# Designing a minibinder for the iron transporter FeoA

The target is the iron transporter FeoA from Burkholderiales.

Target sequence: MNGAAAAAISLDQLPSHQWATVLDVSRPDEAEERELVLRLTEIGFVPGEVVRIVASGVPGREPLAVRLGHTTFALRRHEAALVRVLPGAAGHG

Starting binder sequence: QNFLVQLRFVKDEEDGEIEVEVTAFDENGNYATITFRAKRGLSEKQLARILNRIVEIKDEADSPDEVAARVAEEILKEIEEEEEEQ

Here is the predicted structure of the unmutated complex.
Amino acid sequence: MNGAAAAAISLDQLPSHQWATVLDVSRPDEAEERELVLRLTEIGFVPGEVVRIVASGVPGREPLAVRLGHTTFALRRHEAALVRVLPGAAGHG
Amino acid sequence: QNFLVQLRFVKDEEDGEIEVEVTAFDENGNYATITFRAKRGLSEKQLARILNRIVEIKDEADSPDEVAARVAEEILKEIEEEEEEQ
């Protein structure tokens, strides 16, 4: 269809087992979310990193088990929602 | 409290066993790590089975030490369950 910029999504919307590349972590106005953004960035969610959701809890698809490099993080959906990613289909071609 | 839980599975090249590291961070950056060794790590299916327990632990616990210890216990139980099925 159109392979345009609409491909970027939040990590919590990434289908399981699909590779994606981190674009950034959101810059919210609220101080509490800013601290969470800093923590996510410090542990490795930085532009260019490759991520994949390898498992998810039920019901509600949370928490998400997110593979980042050789490490897996158990993120709640609202934590993952702060991470913007480009799904692997766009990164491959 | 808003704990973050990190899991690492590292293969020891000398004996082929897996070193499992469970780290929990609180909102202030305090953390605790529990490390143990196992004959194997977790499959994605096994991890999915314990994810709800991880959330429950994050909601119930009062410290990174408690989170890390209880999550490590769940992982060890899951690994042992697989061994008994063989």
């Amino acid at each position: 269809m159109n392979g345009a910029a609409a491909a970027a999504i939040s990590l919590d919307q990434l289908p399981s087992h699909q590779w994606a590349t981190v674009l950034d972590v959101s810059r919210p106005d609220e101080a509490e979310e800013r601290e969470l953004v800093l923590r996510l960035t410090e542990i490795g969610f930085v532009p260019g990193e490759v991520v994949r959701i390898v498992a998810s809890g039920v019901p509600g698809r949370e928490p998400l088990a997110v593979r980042l490099g050789h490490t897996t993080f158990a993120l709640r959906r609202h934590e993952a929602a702060l991470v913007r990613v480009l799904p692997g289909a766009a990164g491959h071609g | 409290q808003n704990f973050l839980v990190q899991l690492r599975f590292v293969k020891d090249e000398e004996d082929g066993e897996i070193e499992v590291e469970v780290t929990a961070f609180d909102e202030n950056g305090n953390y605790a790590t529990i490390t143990f060794r196992a004959k194997r790590g977790l499959s994605e299916k096994q991890l999915a089975r314990i994810l709800n327990r991880i959330v429950e632990i994050k909601d119930e616990a009062d410290s990174p030490d408690e989170v890390a210890a209880r999550v490590a216990e769940e992982i060890l139980k899951e690994i042992e369950e697989e061994e008994e099925e063989q």

All structures and outcomes here are computed predictions, with no experimental check behind them.

## The first strand and the loop at position 27

With Arg8His, Glu27Trp and Ile54Val, the binder's predicted affinity stays about where it was. His8 rests on target Thr71 as arginine did, and Val54, like isoleucine, only grazes target Ala74. Trp27 reaches target Glu32 and Leu36 and makes a backbone hydrogen bond with target Arg39, while binder Asn2 loses its own bond to that arginine. Gains and losses may cancel, and the starting design remains the template, the best design so far and the base for further edits.

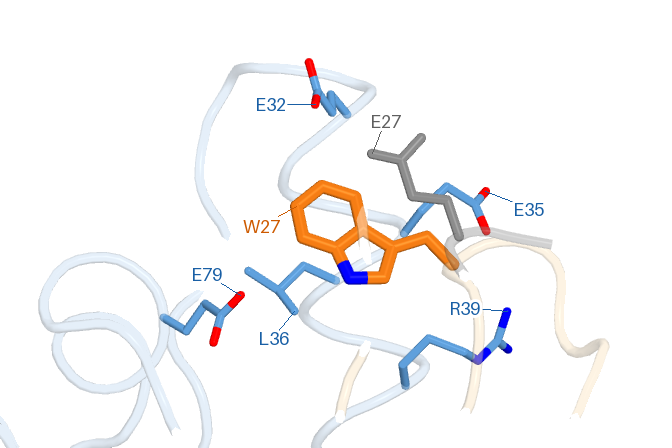
Glu27Trp near target Glu32, Leu36 and Arg39, with the old side chain gray, the new one orange and target residues blue. The close-ups each come from a single predicted structure, whose polar contacts are dashed; a bond that most other predictions lack is treated as absent in the text.

After Leu7Met, the modelled interface is plausibly much more stable, and this candidate becomes the template. Both residues pair backbone to backbone with target Thr72 and lie against it, so the contacts do not explain the gain. Methionine's flexible, unbranched chain may simply fit better.

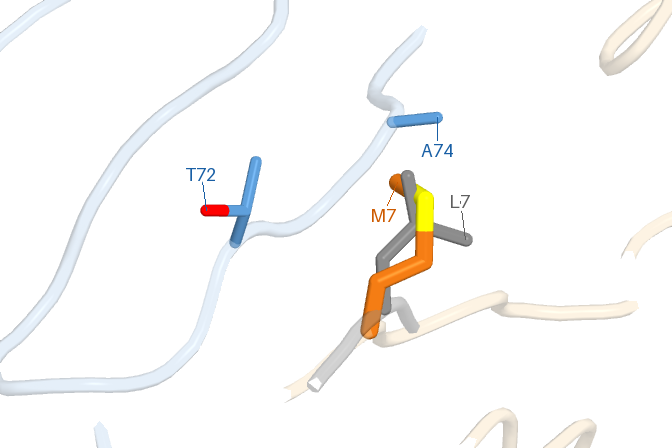
Leu7Met beside target Thr72 and Ala74.

One would expect the Met7Gly, Glu27Gln and Glu44Lys variant to bind far more weakly than the template. No reliable bound arrangement emerges. Glycine removes the side chain lying on target Thr72 and tends to loosen strands, while lysine reverses the charge of a residue that hydrogen-bonds to target His17. Either could contribute.

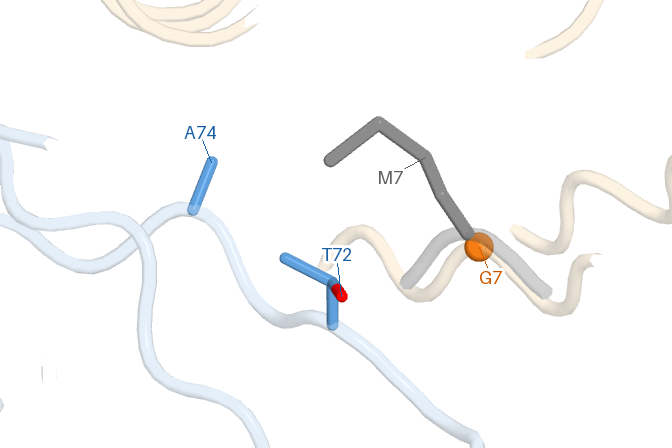
Met7Gly near target Thr72 and Ala74, with the variant laid onto the earlier design's pose.

With Leu4Ile, Met7Leu and Ala48Val, predicted affinity falls sharply, and the binder cannot be placed with confidence. In the template, Leu4 lies against target Leu36 and Arg39, and Ala48 skims target Ala55 and Ser56. Undoing Leu7Met probably costs something, but the starting design docks with leucine there, so the other edits may also matter.

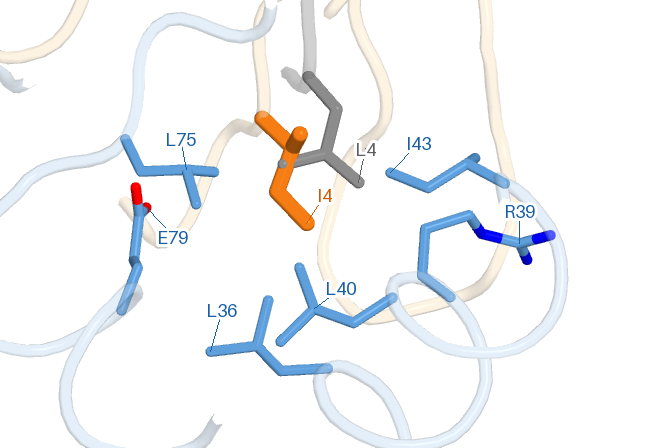
Leu4Ile among target Leu36, Arg39, Ile43 and Leu75.

## The binder helix and the surface beneath it

The predicted interface after Asn52Phe is plausibly less stable. Asn52 hydrogen-bonds to the backbone of target Val58, whereas phenylalanine spreads over target Gly57, Val58 and Pro63. The added nonpolar contact apparently does not repay the lost bond. Binder Glu27 also ends up near the like-charged target Glu35.

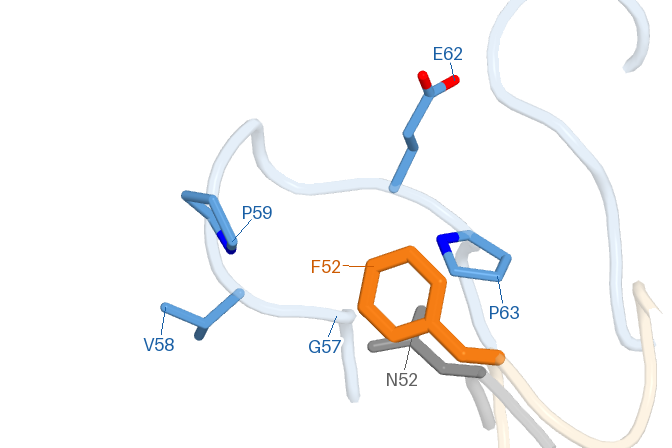
Asn52Phe against target Gly57, Val58 and Pro63.

The Asn52Tyr variant is also expected to bind more weakly than the template. Its ring leans on target Pro63, and its hydroxyl does not restore the bond to target Val58. Together, these aromatic edits suggest that this target loop prefers a short polar partner for its backbone.

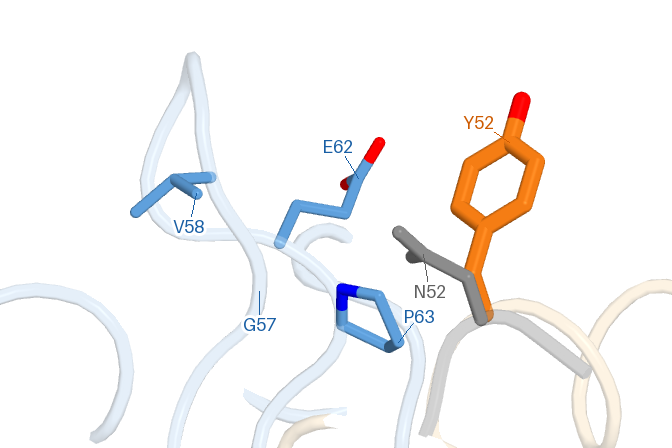
Asn52Tyr near target Val58 and Pro63.

With Glu27Asn, Leu47Met and Asn52Gly, computed affinity drops steeply. Met47 keeps leucine's contacts with target Ala55 and Ala65, and Asn27 remains peripheral. Gly52 has no lasting contact, and binder Glu44 slips off target Val54. Losing the bond to target Val58 and putting glycine in a helix are plausible causes, though neither is isolated.

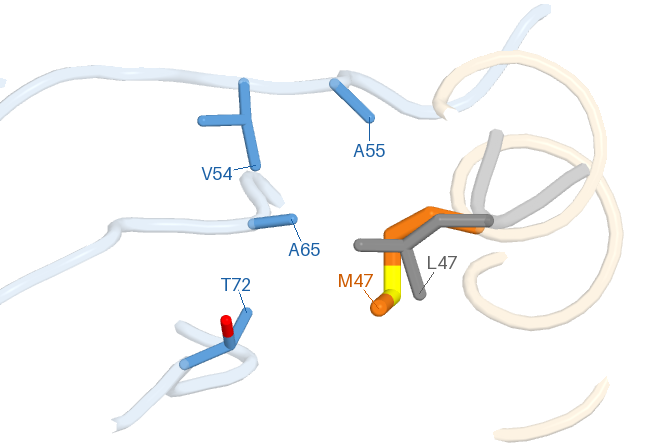
Leu47Met beside target Ala55 and Ala65.

After Asp59Gly, the interface is predicted to be far less stable, with no dependable docking. This single edit removes the salt bridge to target Arg76, which may also offset the repulsion between that arginine and binder Lys58. Glycine could weaken the helix as well.

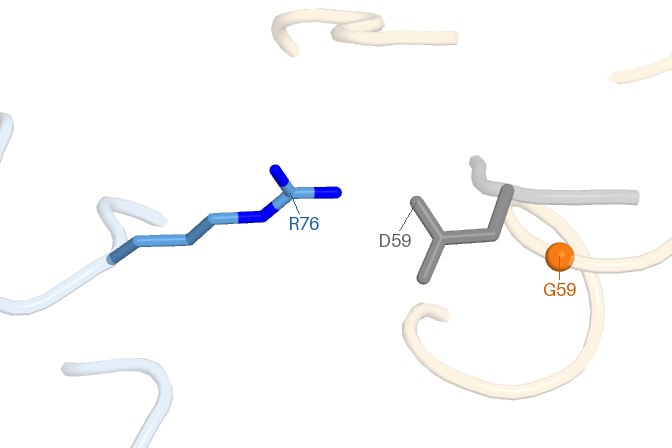
Asp59Gly opposite target Arg76.

One would expect the Phe9Leu, Phe25Tyr and Asn52Phe variant to bind less tightly than the template. Position 9 stays at the fringe of target His70, while Tyr25 keeps phenylalanine's contact with target Ile43 and adds a backbone hydrogen bond with target Arg39. Phe52 again gives up the bond to target Val58, and binder Glu44 loses its bond to target His17. Asn52Phe is unfavorable alone and could account for the decline.

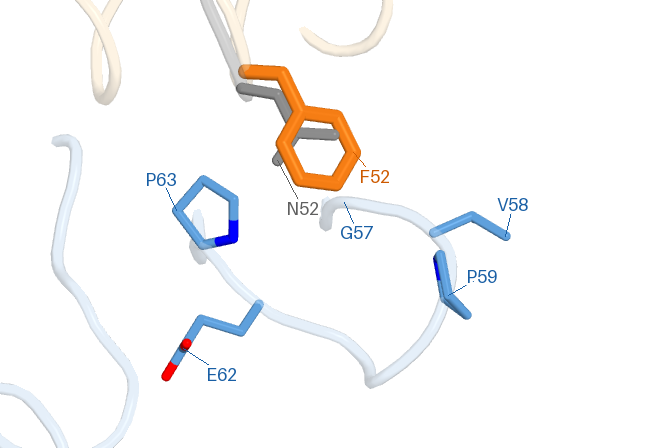
Asn52Phe alongside target Gly57, Val58 and Pro63.

With Glu27Ser, Glu44Ala and Leu51Thr, predicted affinity falls a long way. Ser27 remains marginal, and Ala44 loses the bond to target His17 and most of the contact with target Val54. Leu51 covers target Ala55, Ser56, Pro63 and Ala65, but the smaller threonine meets Pro63, Leu64 and Ala74 instead. Binder Asn52 and Lys58 also lose their hydrogen bonds to the target backbone, suggesting that the helix has shifted.

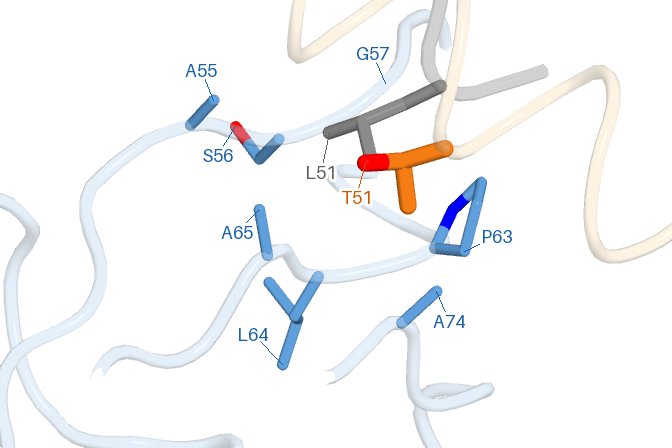
Leu51Thr among target Ala55, Pro63, Leu64, Ala65 and Ala74.

The modelled interface after Asp26Asn, Glu27Arg and Ala48Arg is plausibly much less stable. Positions 26 and 27 lose their faint contact with target Arg39, and Arg48 engages target Ala55 and Ser56 no better than alanine. Binder Glu44 parts from target His17, and binder Leu47 from target Ala55. Making the binder more positive near target Arg39 may be part of the cost.

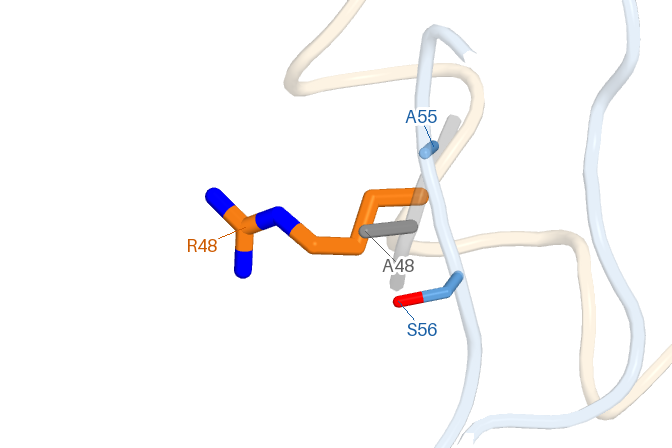
Ala48Arg near target Ala55 and Ser56.

## Where the strands and helix meet the target

The Leu4Arg, Val5Ile and Leu51Trp variant is expected to bind far more weakly than the template, and no trustworthy complex forms. Arg4 would put a positive charge where leucine lies against target Leu36 and Arg39, and tryptophan may be too large for the space Leu51 fills. Position 5 pairs with target Ala74 through its backbone, which isoleucine could in principle preserve.

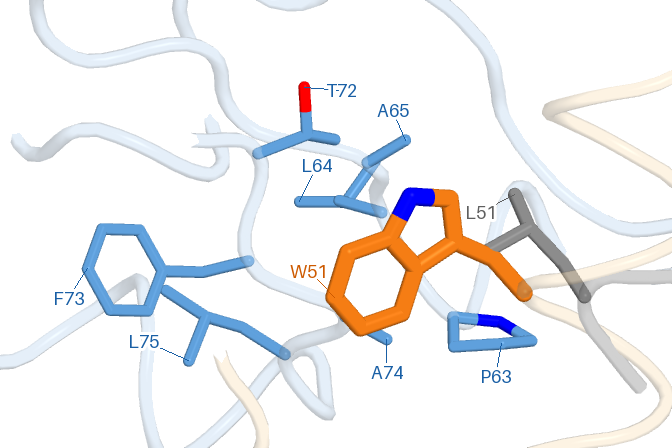
Leu51Trp near target Pro63, Ala65 and Ala74, with the variant laid onto the earlier design's pose.

With Leu4Ile, Glu27Tyr and Val55Ala, predicted affinity rises, and all three edits enter the template. Position 4 moves from target Leu36 and Arg39 to the nonpolar Ile43 and Leu75. Tyr27 replaces a barely engaged glutamate, lying against target Leu36 and Glu79, hydrogen-bonding to Glu79 and making a backbone hydrogen bond with target Arg39. Binder Ala55 still meets target Pro63.

The gain comes even though binder Glu44 loses its bond to target His17 and binder Leu47 leaves target Ala55. Ile4 and Tyr27 may complement each other, but neither can be credited alone. Isoleucine's presence here does show that it is not inherently harmful at position 4.

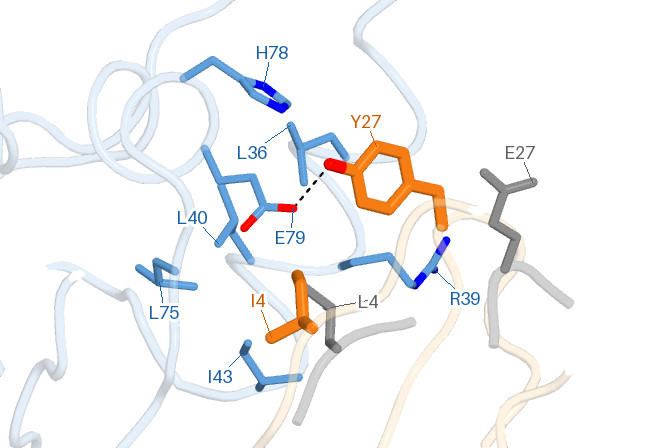
Leu4Ile and Glu27Tyr among target Leu36, Arg39, Ile43, Leu75 and Glu79.

After Leu51Ala, Asn52Gly and Ile54Val, the predicted interface is far less stable, and the binder finds no convincing position. These edits strip away both leucine's broad nonpolar contact and the side chain that bonds to target Val58. Those losses seem likelier causes than Ile54Val, which also appears in a candidate with little predicted change.

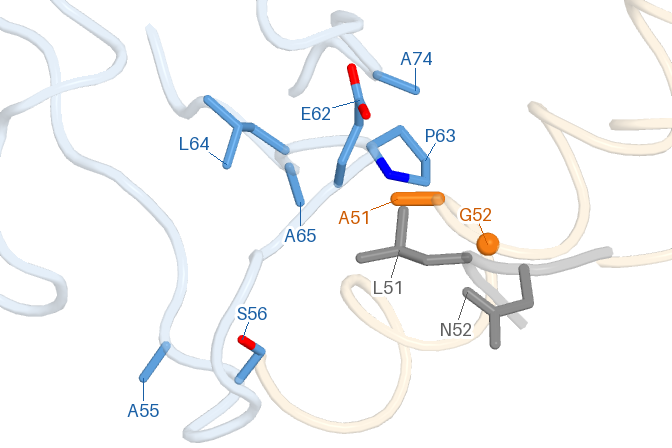
Leu51Ala and Asn52Gly near target Ala55, Ser56, Pro63 and Ala65.

One would expect the Phe9Gly, Phe25Leu and Asn52Arg variant to bind much more weakly than the template. Leu25 retains little of phenylalanine's contact with target Ile43, and Arg52 only brushes target Val58 and Pro59, without asparagine's hydrogen bond. Position 9 stays marginal to the interface, although glycine there could destabilize the binder's own strand.

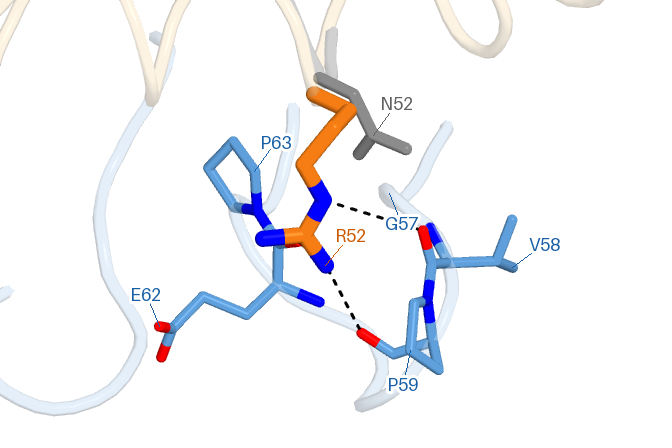
Asn52Arg near target Val58 and Pro59.

With Gln1Ser, Gln6Lys and Asn28Gly, computed affinity rises, and this candidate becomes the template. Lys6 lies along target Thr71 and Phe73 just as glutamine does. Position 1 still only skirts target Arg76, and position 28 target Glu35 and Arg39. The contacts leave the improvement unexplained.

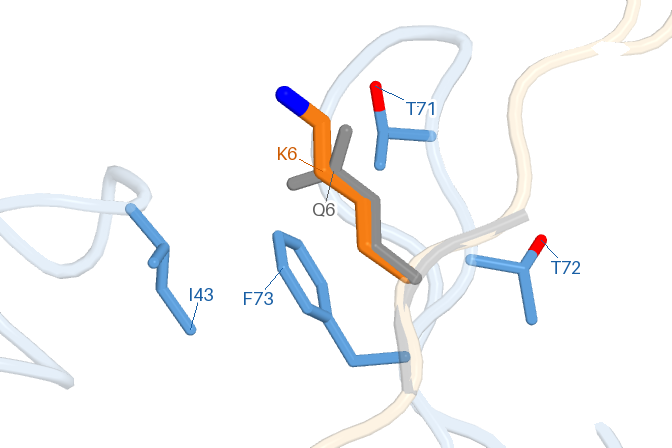
Gln6Lys beside target Thr71 and Phe73.

## The interface as a whole

That candidate is the best design overall, carrying Gln1Ser, Leu4Ile, Gln6Lys, Leu7Met, Glu27Tyr, Asn28Gly and Val55Ala. Its interface is confidently modelled, and it is predicted to bind far better than the starting design.

Final binder sequence: SNFIVKMRFVKDEEDGEIEVEVTAFDYGGNYATITFRAKRGLSEKQLARILNRIAEIKDEADSPDEVAARVAEEILKEIEEEEEEQ

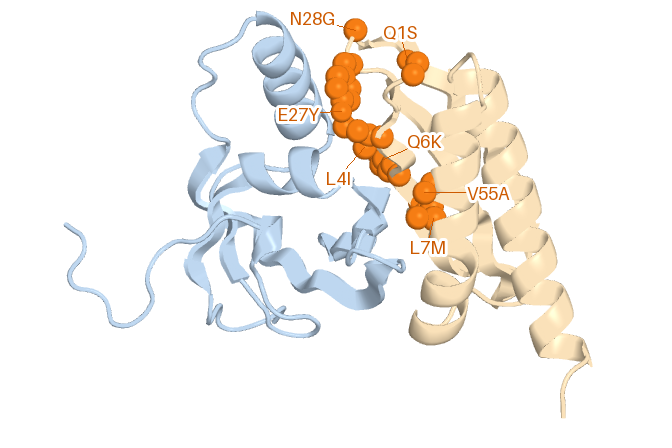
The final complex, with the target pale blue, the binder pale orange and side chains that differ from the start as orange spheres.

The predictions favor a first strand that pairs through binder Val5 and Met7 with the backbone of target Ala74 and Thr72. Methionine at position 7 is the clearest individual gain. Beside that strand, they favor nonpolar Ile4 and Phe25 against target Ile43, and Tyr27 reaching target Leu36 and Glu79, though these preferences rest on combined edits.

Along the helix, the favored design holds Leu47 and Leu51 against the small target residues around Ala55 and Ala65. Its Glu44 lies on target Val54 and forms a salt bridge with target Arg52. The best-supported polar choices are binder Asn52, for the backbone of target Val58, and an acidic Asp59, for target Arg76.

The predictions argue most directly against aromatic rings at position 52 and glycine at position 59. Combined edits also caution against shrinking or enlarging Leu51, placing glycine in the first strand, and adding positive charge near target Arg39.